A nanobody against a DUF1488 family protein from Comamonas

A surface made of short strands and loops, with small side chains scattered among charged ones, poses an awkward chemical problem. Alanine and glycine offer little to grip, while any charge or backbone group that a binder covers needs a partner to replace the water it loses. The site considered here, on a DUF1488 family protein from Comamonas, is such a surface, and the binder is a nanobody.

Target sequence: MDQMDAGATYAMSPRRVVFEYQANNEARSAAISGDALERLTGAKDLAGAQQSLEAYRAHWQEIHGLAATKHDQGQEPVVIRVGDIPAS

Starting nanobody: EVQLVESGGGLVQAGESLRLSCAASGSTSGIDRQGWYRQPPGKQREGVAAITSDGTPNYAESVKGRFAISKANAKNTVYLQMNSLRPEDTAVYYCKVIKDVRSYWGQGTQVTVSS

Residues are numbered sequentially along each chain, without an antibody numbering scheme. Every complex is a model, and every outcome is a prediction drawn from such models, with nothing measured.

At the start, the nanobody's CDR1 and CDR2 lie against the target's loop from D5 to G7, with further contacts at T9 and V18. CDR3 meets the target's E20, the stretch from S29 to A31, and P77, while framework residues Y37 and Q44 reach the target's E20 and N25. Each design modifies the incumbent, the best sequence so far, and is compared with it. All changes are in the nanobody.

Design 1 makes two CDR3 changes, I98L and R102K, and computed binding goes down sharply. I98 had rested against the target's E20 and S29, and R102 against its P77. Both replacements preserve the general chemistry, yet the model no longer places the binder reliably. Side-chain shape may matter here, though either change could be responsible.

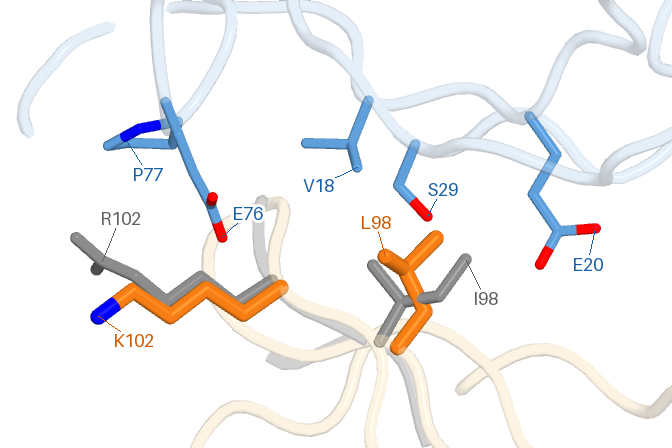
I98L and R102K near the target's E20, S29 and P77, with old side chains gray, new ones orange and target residues blue. The close-ups each come from a single predicted structure, whose polar contacts are dashed; only those that persist from model to model count as bonds in the text.

Design 2 combines T56N in CDR2 with S103D in CDR3, and predicted affinity increases. Position 56 has no lasting contact with the target before or after. S103 had hydrogen-bonded to the target's S29; aspartate keeps that bond, adds one to the S29 backbone and lies against R28 and S29. A carboxylate plausibly suits this polar spot beside an arginine, although the changes are not tested apart. Both pass into the new incumbent.

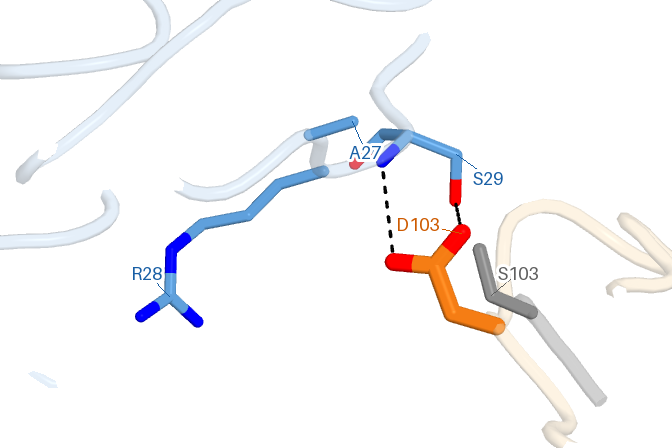
S103D beside the target's A27, R28 and S29.

With D103Y, design 3 sees a large decrease in predicted affinity. No dependable binding arrangement emerges. A bulky, neutral ring probably cannot reproduce the aspartate's close hydrogen bonding to the target's S29.

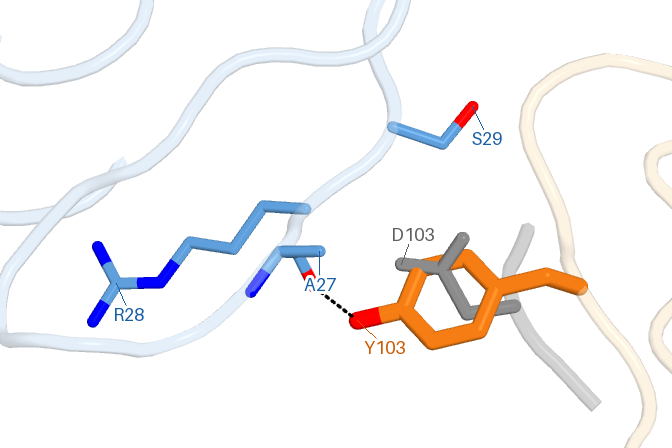
D103Y with the target's A27, R28 and S29.

Design 4 pairs R33Y in CDR1 with R102G, and computed binding goes far down. R33 had formed a salt bridge with the target's D5, while touching G7 and hydrogen-bonding to its backbone. Tyrosine lacks the charge for that bridge, and glycine leaves no side chain to meet the target's P77. The binder's placement becomes uncertain, with neither change singled out.

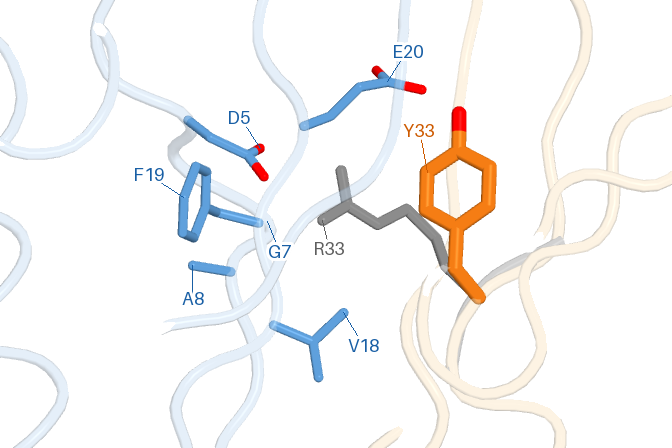
R33Y, laid onto the earlier design's pose, near the target's D5, G7 and E20.

R33F and D103S make up design 5, for which predicted affinity decreases steeply. Phenylalanine offers neither charge nor a hydrogen bond to the target's D5 and G7, and the model finds no convincing complex. The starting design docked with serine at 103, so suspicion falls mainly on the loss of R33.

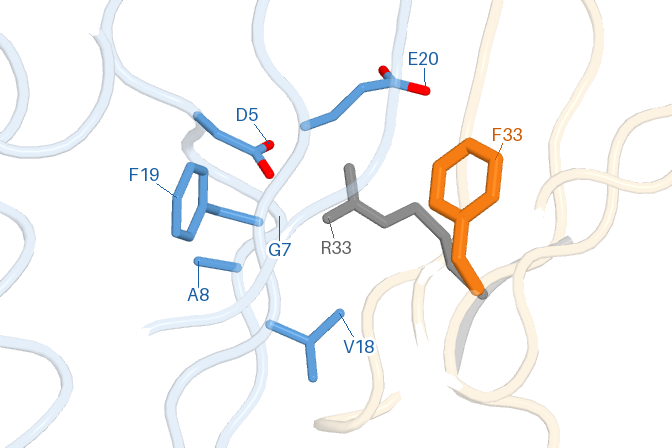
R33F, overlaid on the earlier design's pose, with the target's D5, G7 and E20.

In design 6, R33Y accompanies D103L, and computed binding again goes down a long way. The interface cannot be modeled with confidence. The pair removes both the salt bridge to the target's D5 and the side-chain hydrogen bonding around its S29, and either loss might suffice.

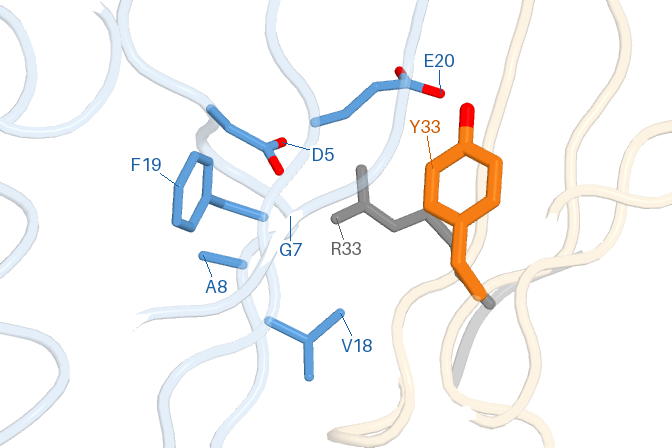
R33Y, placed on the earlier design's pose, near the target's D5, G7 and V18.

Design 7 introduces T52V in CDR2 along with R102N, and predicted affinity decreases. Valine, similar in shape to threonine, still sits against the target's G7 and T9, but the shorter N102 loses touch with P77. Elsewhere the binder's D100 gains a salt bridge to the target's R16, while D32 leaves the target's V18, I98 leaves its S29, and V101 loses a backbone hydrogen bond to S29. The pattern suggests a shift of CDR3 that the new bridge does not repay.

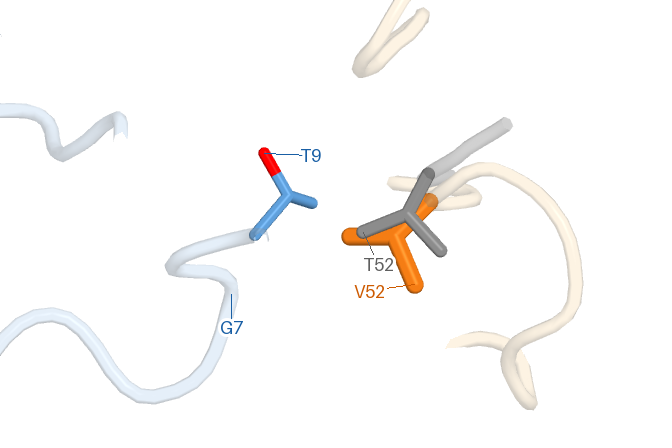
T52V next to the target's G7 and T9.

Computed binding goes down for design 8, which carries D32I in CDR1. Like aspartate, isoleucine touches the target's V18, and it also reaches T9. However, the binder's T52 loses its own contact with T9. A hydrophobic side chain looks a natural match for valine, but here it may simply displace a neighbor.

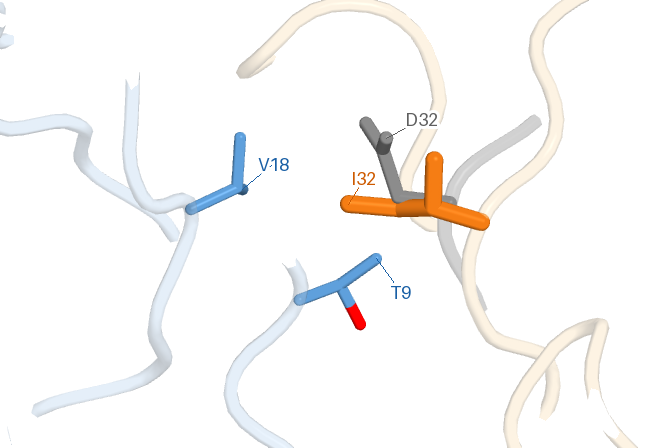
D32I with the target's T9 and V18.

Design 9 brings N58Y to CDR2 and V101D to CDR3, and computed binding goes up. N58 only grazed the target's A6, whereas the tyrosine ring covers A6 and G7, small residues that leave room for a flat group. V101 had lain against the target's A30, A31 and P77. Aspartate keeps the A31 contact and the backbone hydrogen bond to S29, now meets V79, and forms a salt bridge with the target's R16. Either change could supply the gain, and both are carried forward.

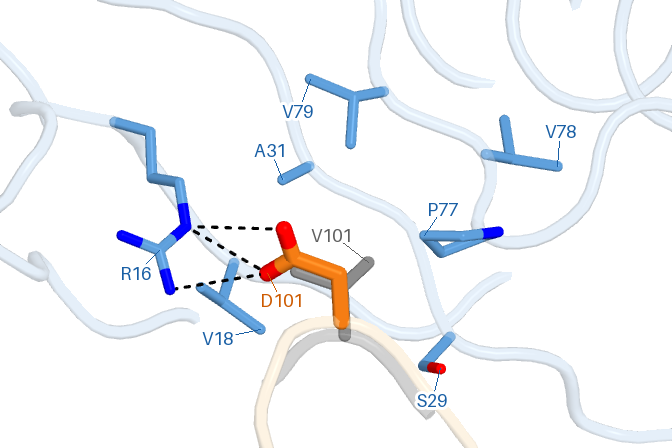
V101D among the target's R16, S29, A31, P77 and V79.

The sole change in design 10 is K96N, at the base of CDR3, and predicted affinity decreases greatly. In the incumbent, lysine forms a salt bridge with the target's E20 and a hydrogen bond to the backbone of its A27. Asparagine is shorter and neutral, which likely explains why the binder no longer settles in a clear position.

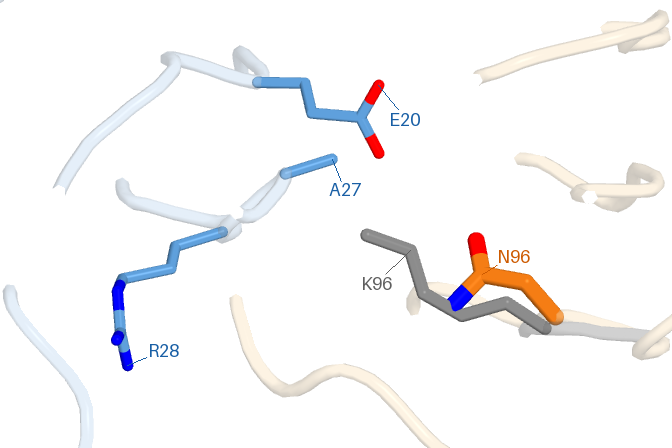
K96N, laid onto the earlier design's pose, near the target's E20, A27 and R28.

Design 11 tries D32Y with R102S, and computed binding goes down heavily. Tyrosine trades the target's V18 for T9 and A11 and hydrogen-bonds to its R16. R102, which in this incumbent bridges to the target's E76 as well as touching P77, becomes a serine that just brushes S29 and P77. The binder's T52 also loses the target's T9, and K96 its bond to A27. These losses appear to outweigh the ring's new contacts.

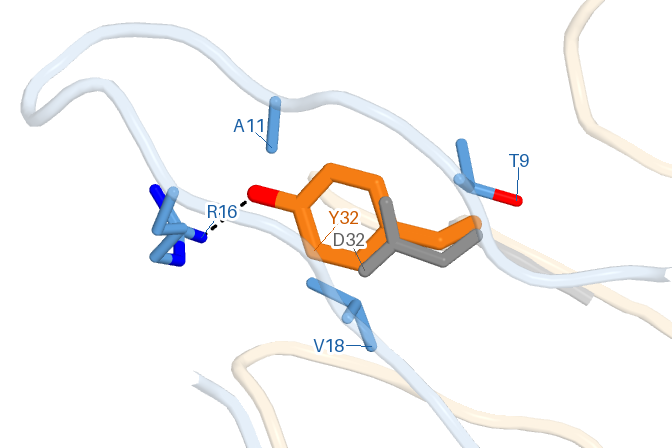
D32Y with the target's T9, A11, R16 and V18.

For design 12, R33P, the decrease in predicted affinity is large. R33 now bridges to both D5 and E20 of the target. Proline can make neither bridge and also constrains the backbone, and the model yields no trustworthy arrangement.

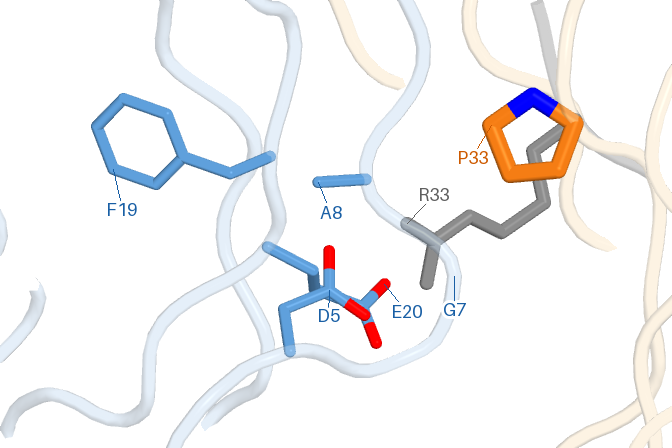
R33P, overlaid on the earlier design's pose, near the target's D5, G7 and E20.

Design 13 joins D32Y to D100N in CDR3, and computed binding goes down markedly. Tyrosine again leaves the target's V18 for T9, A11 and R16, and the binder's T52 again loses T9. D100 had only skimmed the target's R16 and P77, and asparagine makes no persistent contact. A salt bridge from framework R45 to the target's E26 also disappears. Every larger residue tried at 32 so far takes T9 from T52, which hints at crowding, though D100N may contribute.

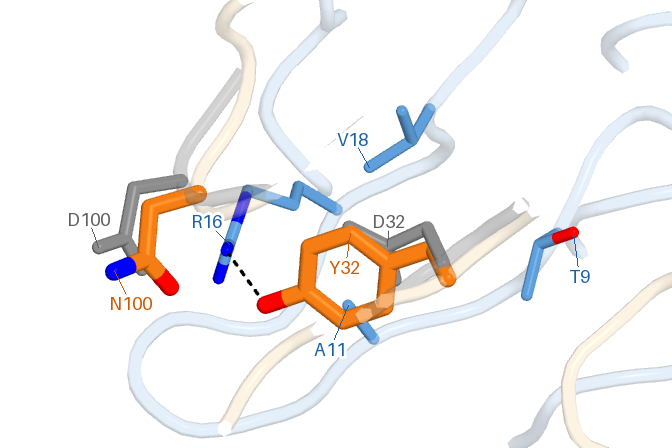
D32Y and D100N, shown with the target's T9, A11, R16 and V18.

Design 14 makes R33Y by itself, and predicted affinity decreases sharply. As in designs 4 and 6, the binder cannot be placed with any certainty, but this time no second change shares the blame. The likely cost is the loss of a positive charge between the target's D5 and E20.

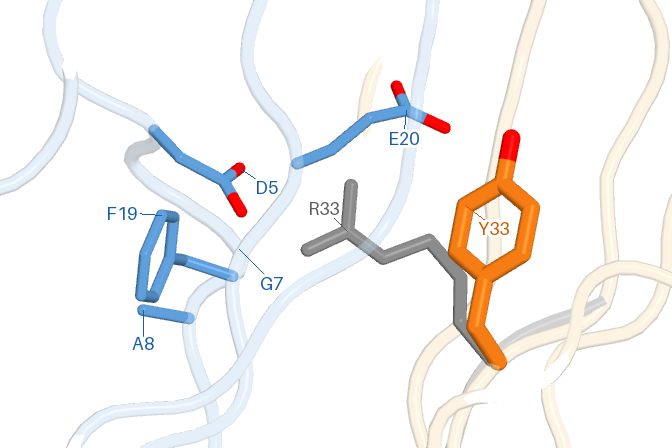
R33Y, placed on the earlier design's pose, with the target's D5, G7 and E20.

Design 15 makes P57I in CDR2, and predicted affinity increases. Neither residue holds a contact with the target, so contacts do not explain the result. Removing proline might ease the backbone beside the binder's Y58, but that is conjecture. The incumbent now includes I57.

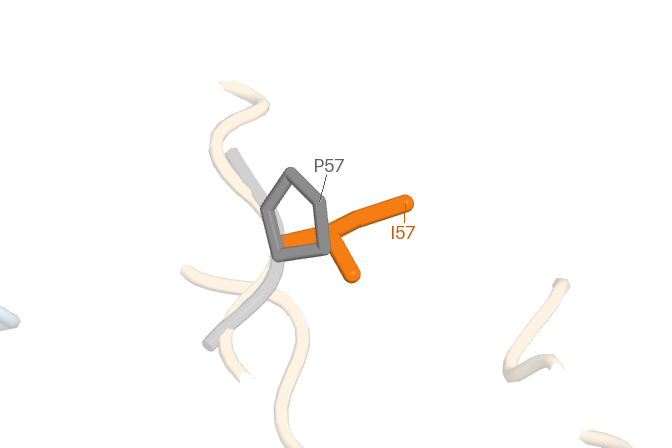
P57I, with no target residue close enough to be drawn.

With I98N in design 16, computed binding goes far down. Asparagine stays against the target's S29 and even adds a hydrogen bond to it, and the binder's D101 picks up the target's P77. But the binder's R33 stops packing against the target's G7 and keeps only a simple contact with E20 in place of its salt bridge, while K96 loses its bond to the target's A27. Isoleucine may help hold these charged neighbors in position.

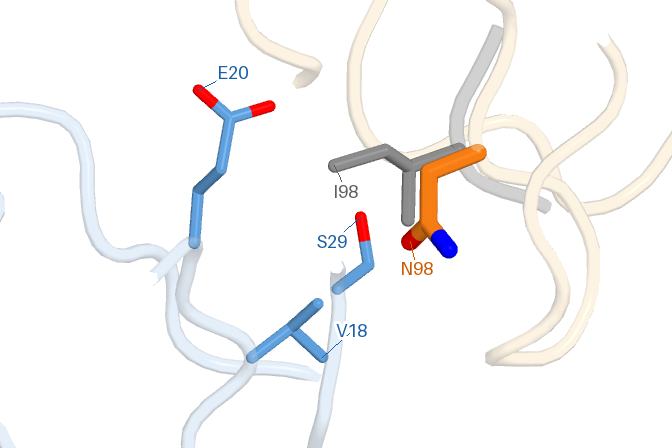
I98N near the target's V18, E20 and S29.

K96T defines design 17, and predicted affinity decreases by a wide margin. Threonine, like asparagine, leaves the complex unresolved. Both results suggest that pairing with the target's E20 and reaching its A27 backbone take a long, positive side chain.

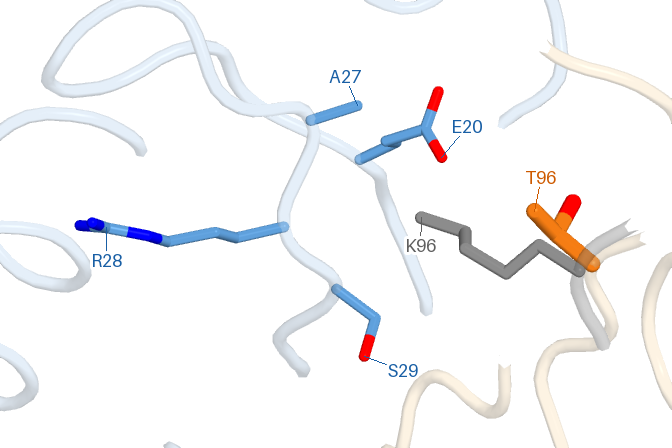
K96T, laid onto the earlier design's pose, near the target's E20, A27 and S29.

Design 18 applies D101L and D103G, and computed binding goes down steeply. Leucine cannot form the salt bridge with the target's R16, and glycine has no side chain to bond to its S29. Removing D103 does take a negative charge away from the target's E20, but no credible complex remains to show any benefit. The two changes' effects cannot be separated.

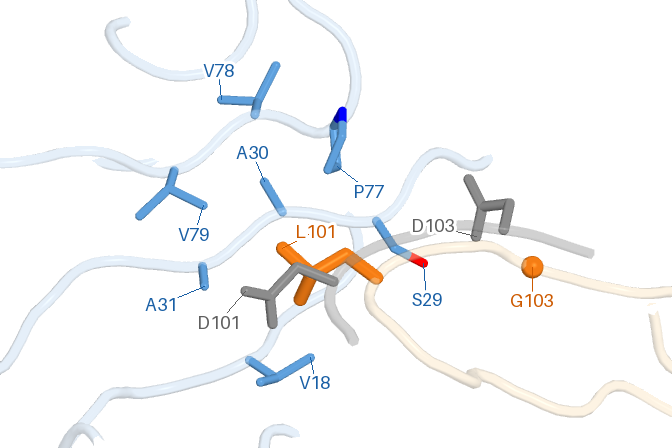
D101L and D103G with the target's S29, A31, P77 and V79.

Design 19 combines R33K with D101E, and the result is a large decrease in predicted affinity. Both charges are preserved, as are the salt bridges to the target's D5, E20 and R16. Yet lysine lacks arginine's hydrogen bond to the target's G7 backbone, and the longer glutamate now lies against A30 as well as A31 and V79. The binder's I98 gains contact with the target's E20, but Y37 stops packing on E20, T52 leaves G7, and Y58 loses a hydrogen bond to the A6 backbone. Geometry seems to matter as well as charge, at one position or both.

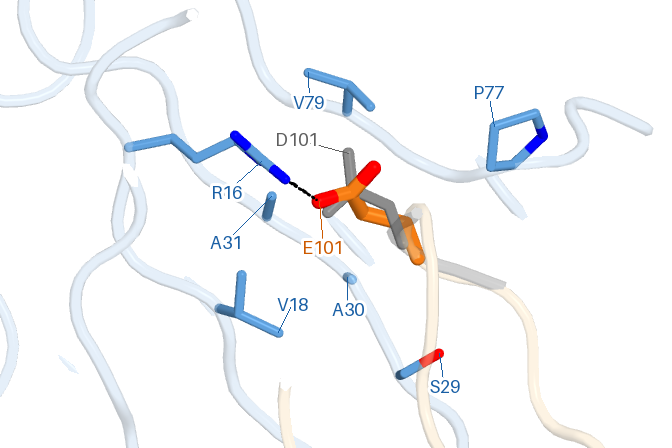
D101E among the target's R16, S29, A30, A31 and V79.

The best design overall is design 15, which carries T56N, P57I, N58Y, V101D and S103D. Its predicted affinity is far higher than that of the start, and its interface is modeled with confidence.

Final nanobody: EVQLVESGGGLVQAGESLRLSCAASGSTSGIDRQGWYRQPPGKQREGVAAITSDGNIYYAESVKGRFAISKANAKNTVYLQMNSLRPEDTAVYYCKVIKDDRDYWGQGTQVTVSS

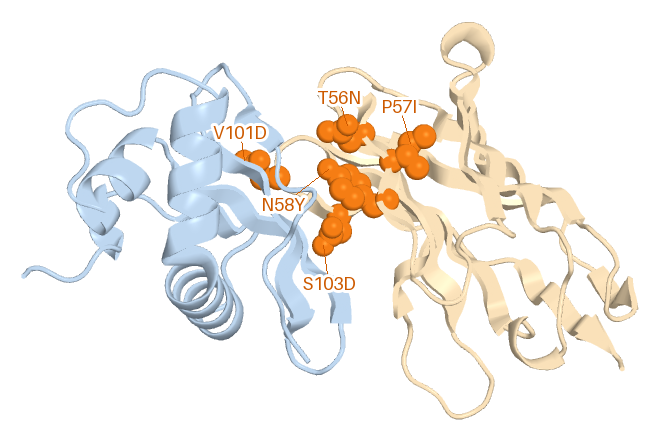
The whole final complex, with the target pale blue, the binder pale orange and the side chains that differ from the start as orange spheres.

The predictions favor a binder that meets this target's charges with side chains of the right length and shape. The clearest needs are arginine at 33, serving the target's D5, E20 and G7 backbone, and lysine at 96, serving its E20 and A27 backbone, with isoleucine kept at 98. Aspartate at 101 faces the target's R16, aspartate at 103 bonds to its S29, and tyrosine at 58 covers its A6 and G7, though each arrived with a second change. Arginine at 102, never changed alone, pairs with the target's E76. Framework Y37, Q44 and R45 complete the interface at the target's E20, N25 and E26 but go untested. Away from the contacts, isoleucine is favored over proline at 57.

The predictions disfavor neutral residues at 33 or 96, bulk at 32 or 103, and asparagine at 98. They also counsel caution with conservative swaps, and with any new contact that comes at the expense of those around it.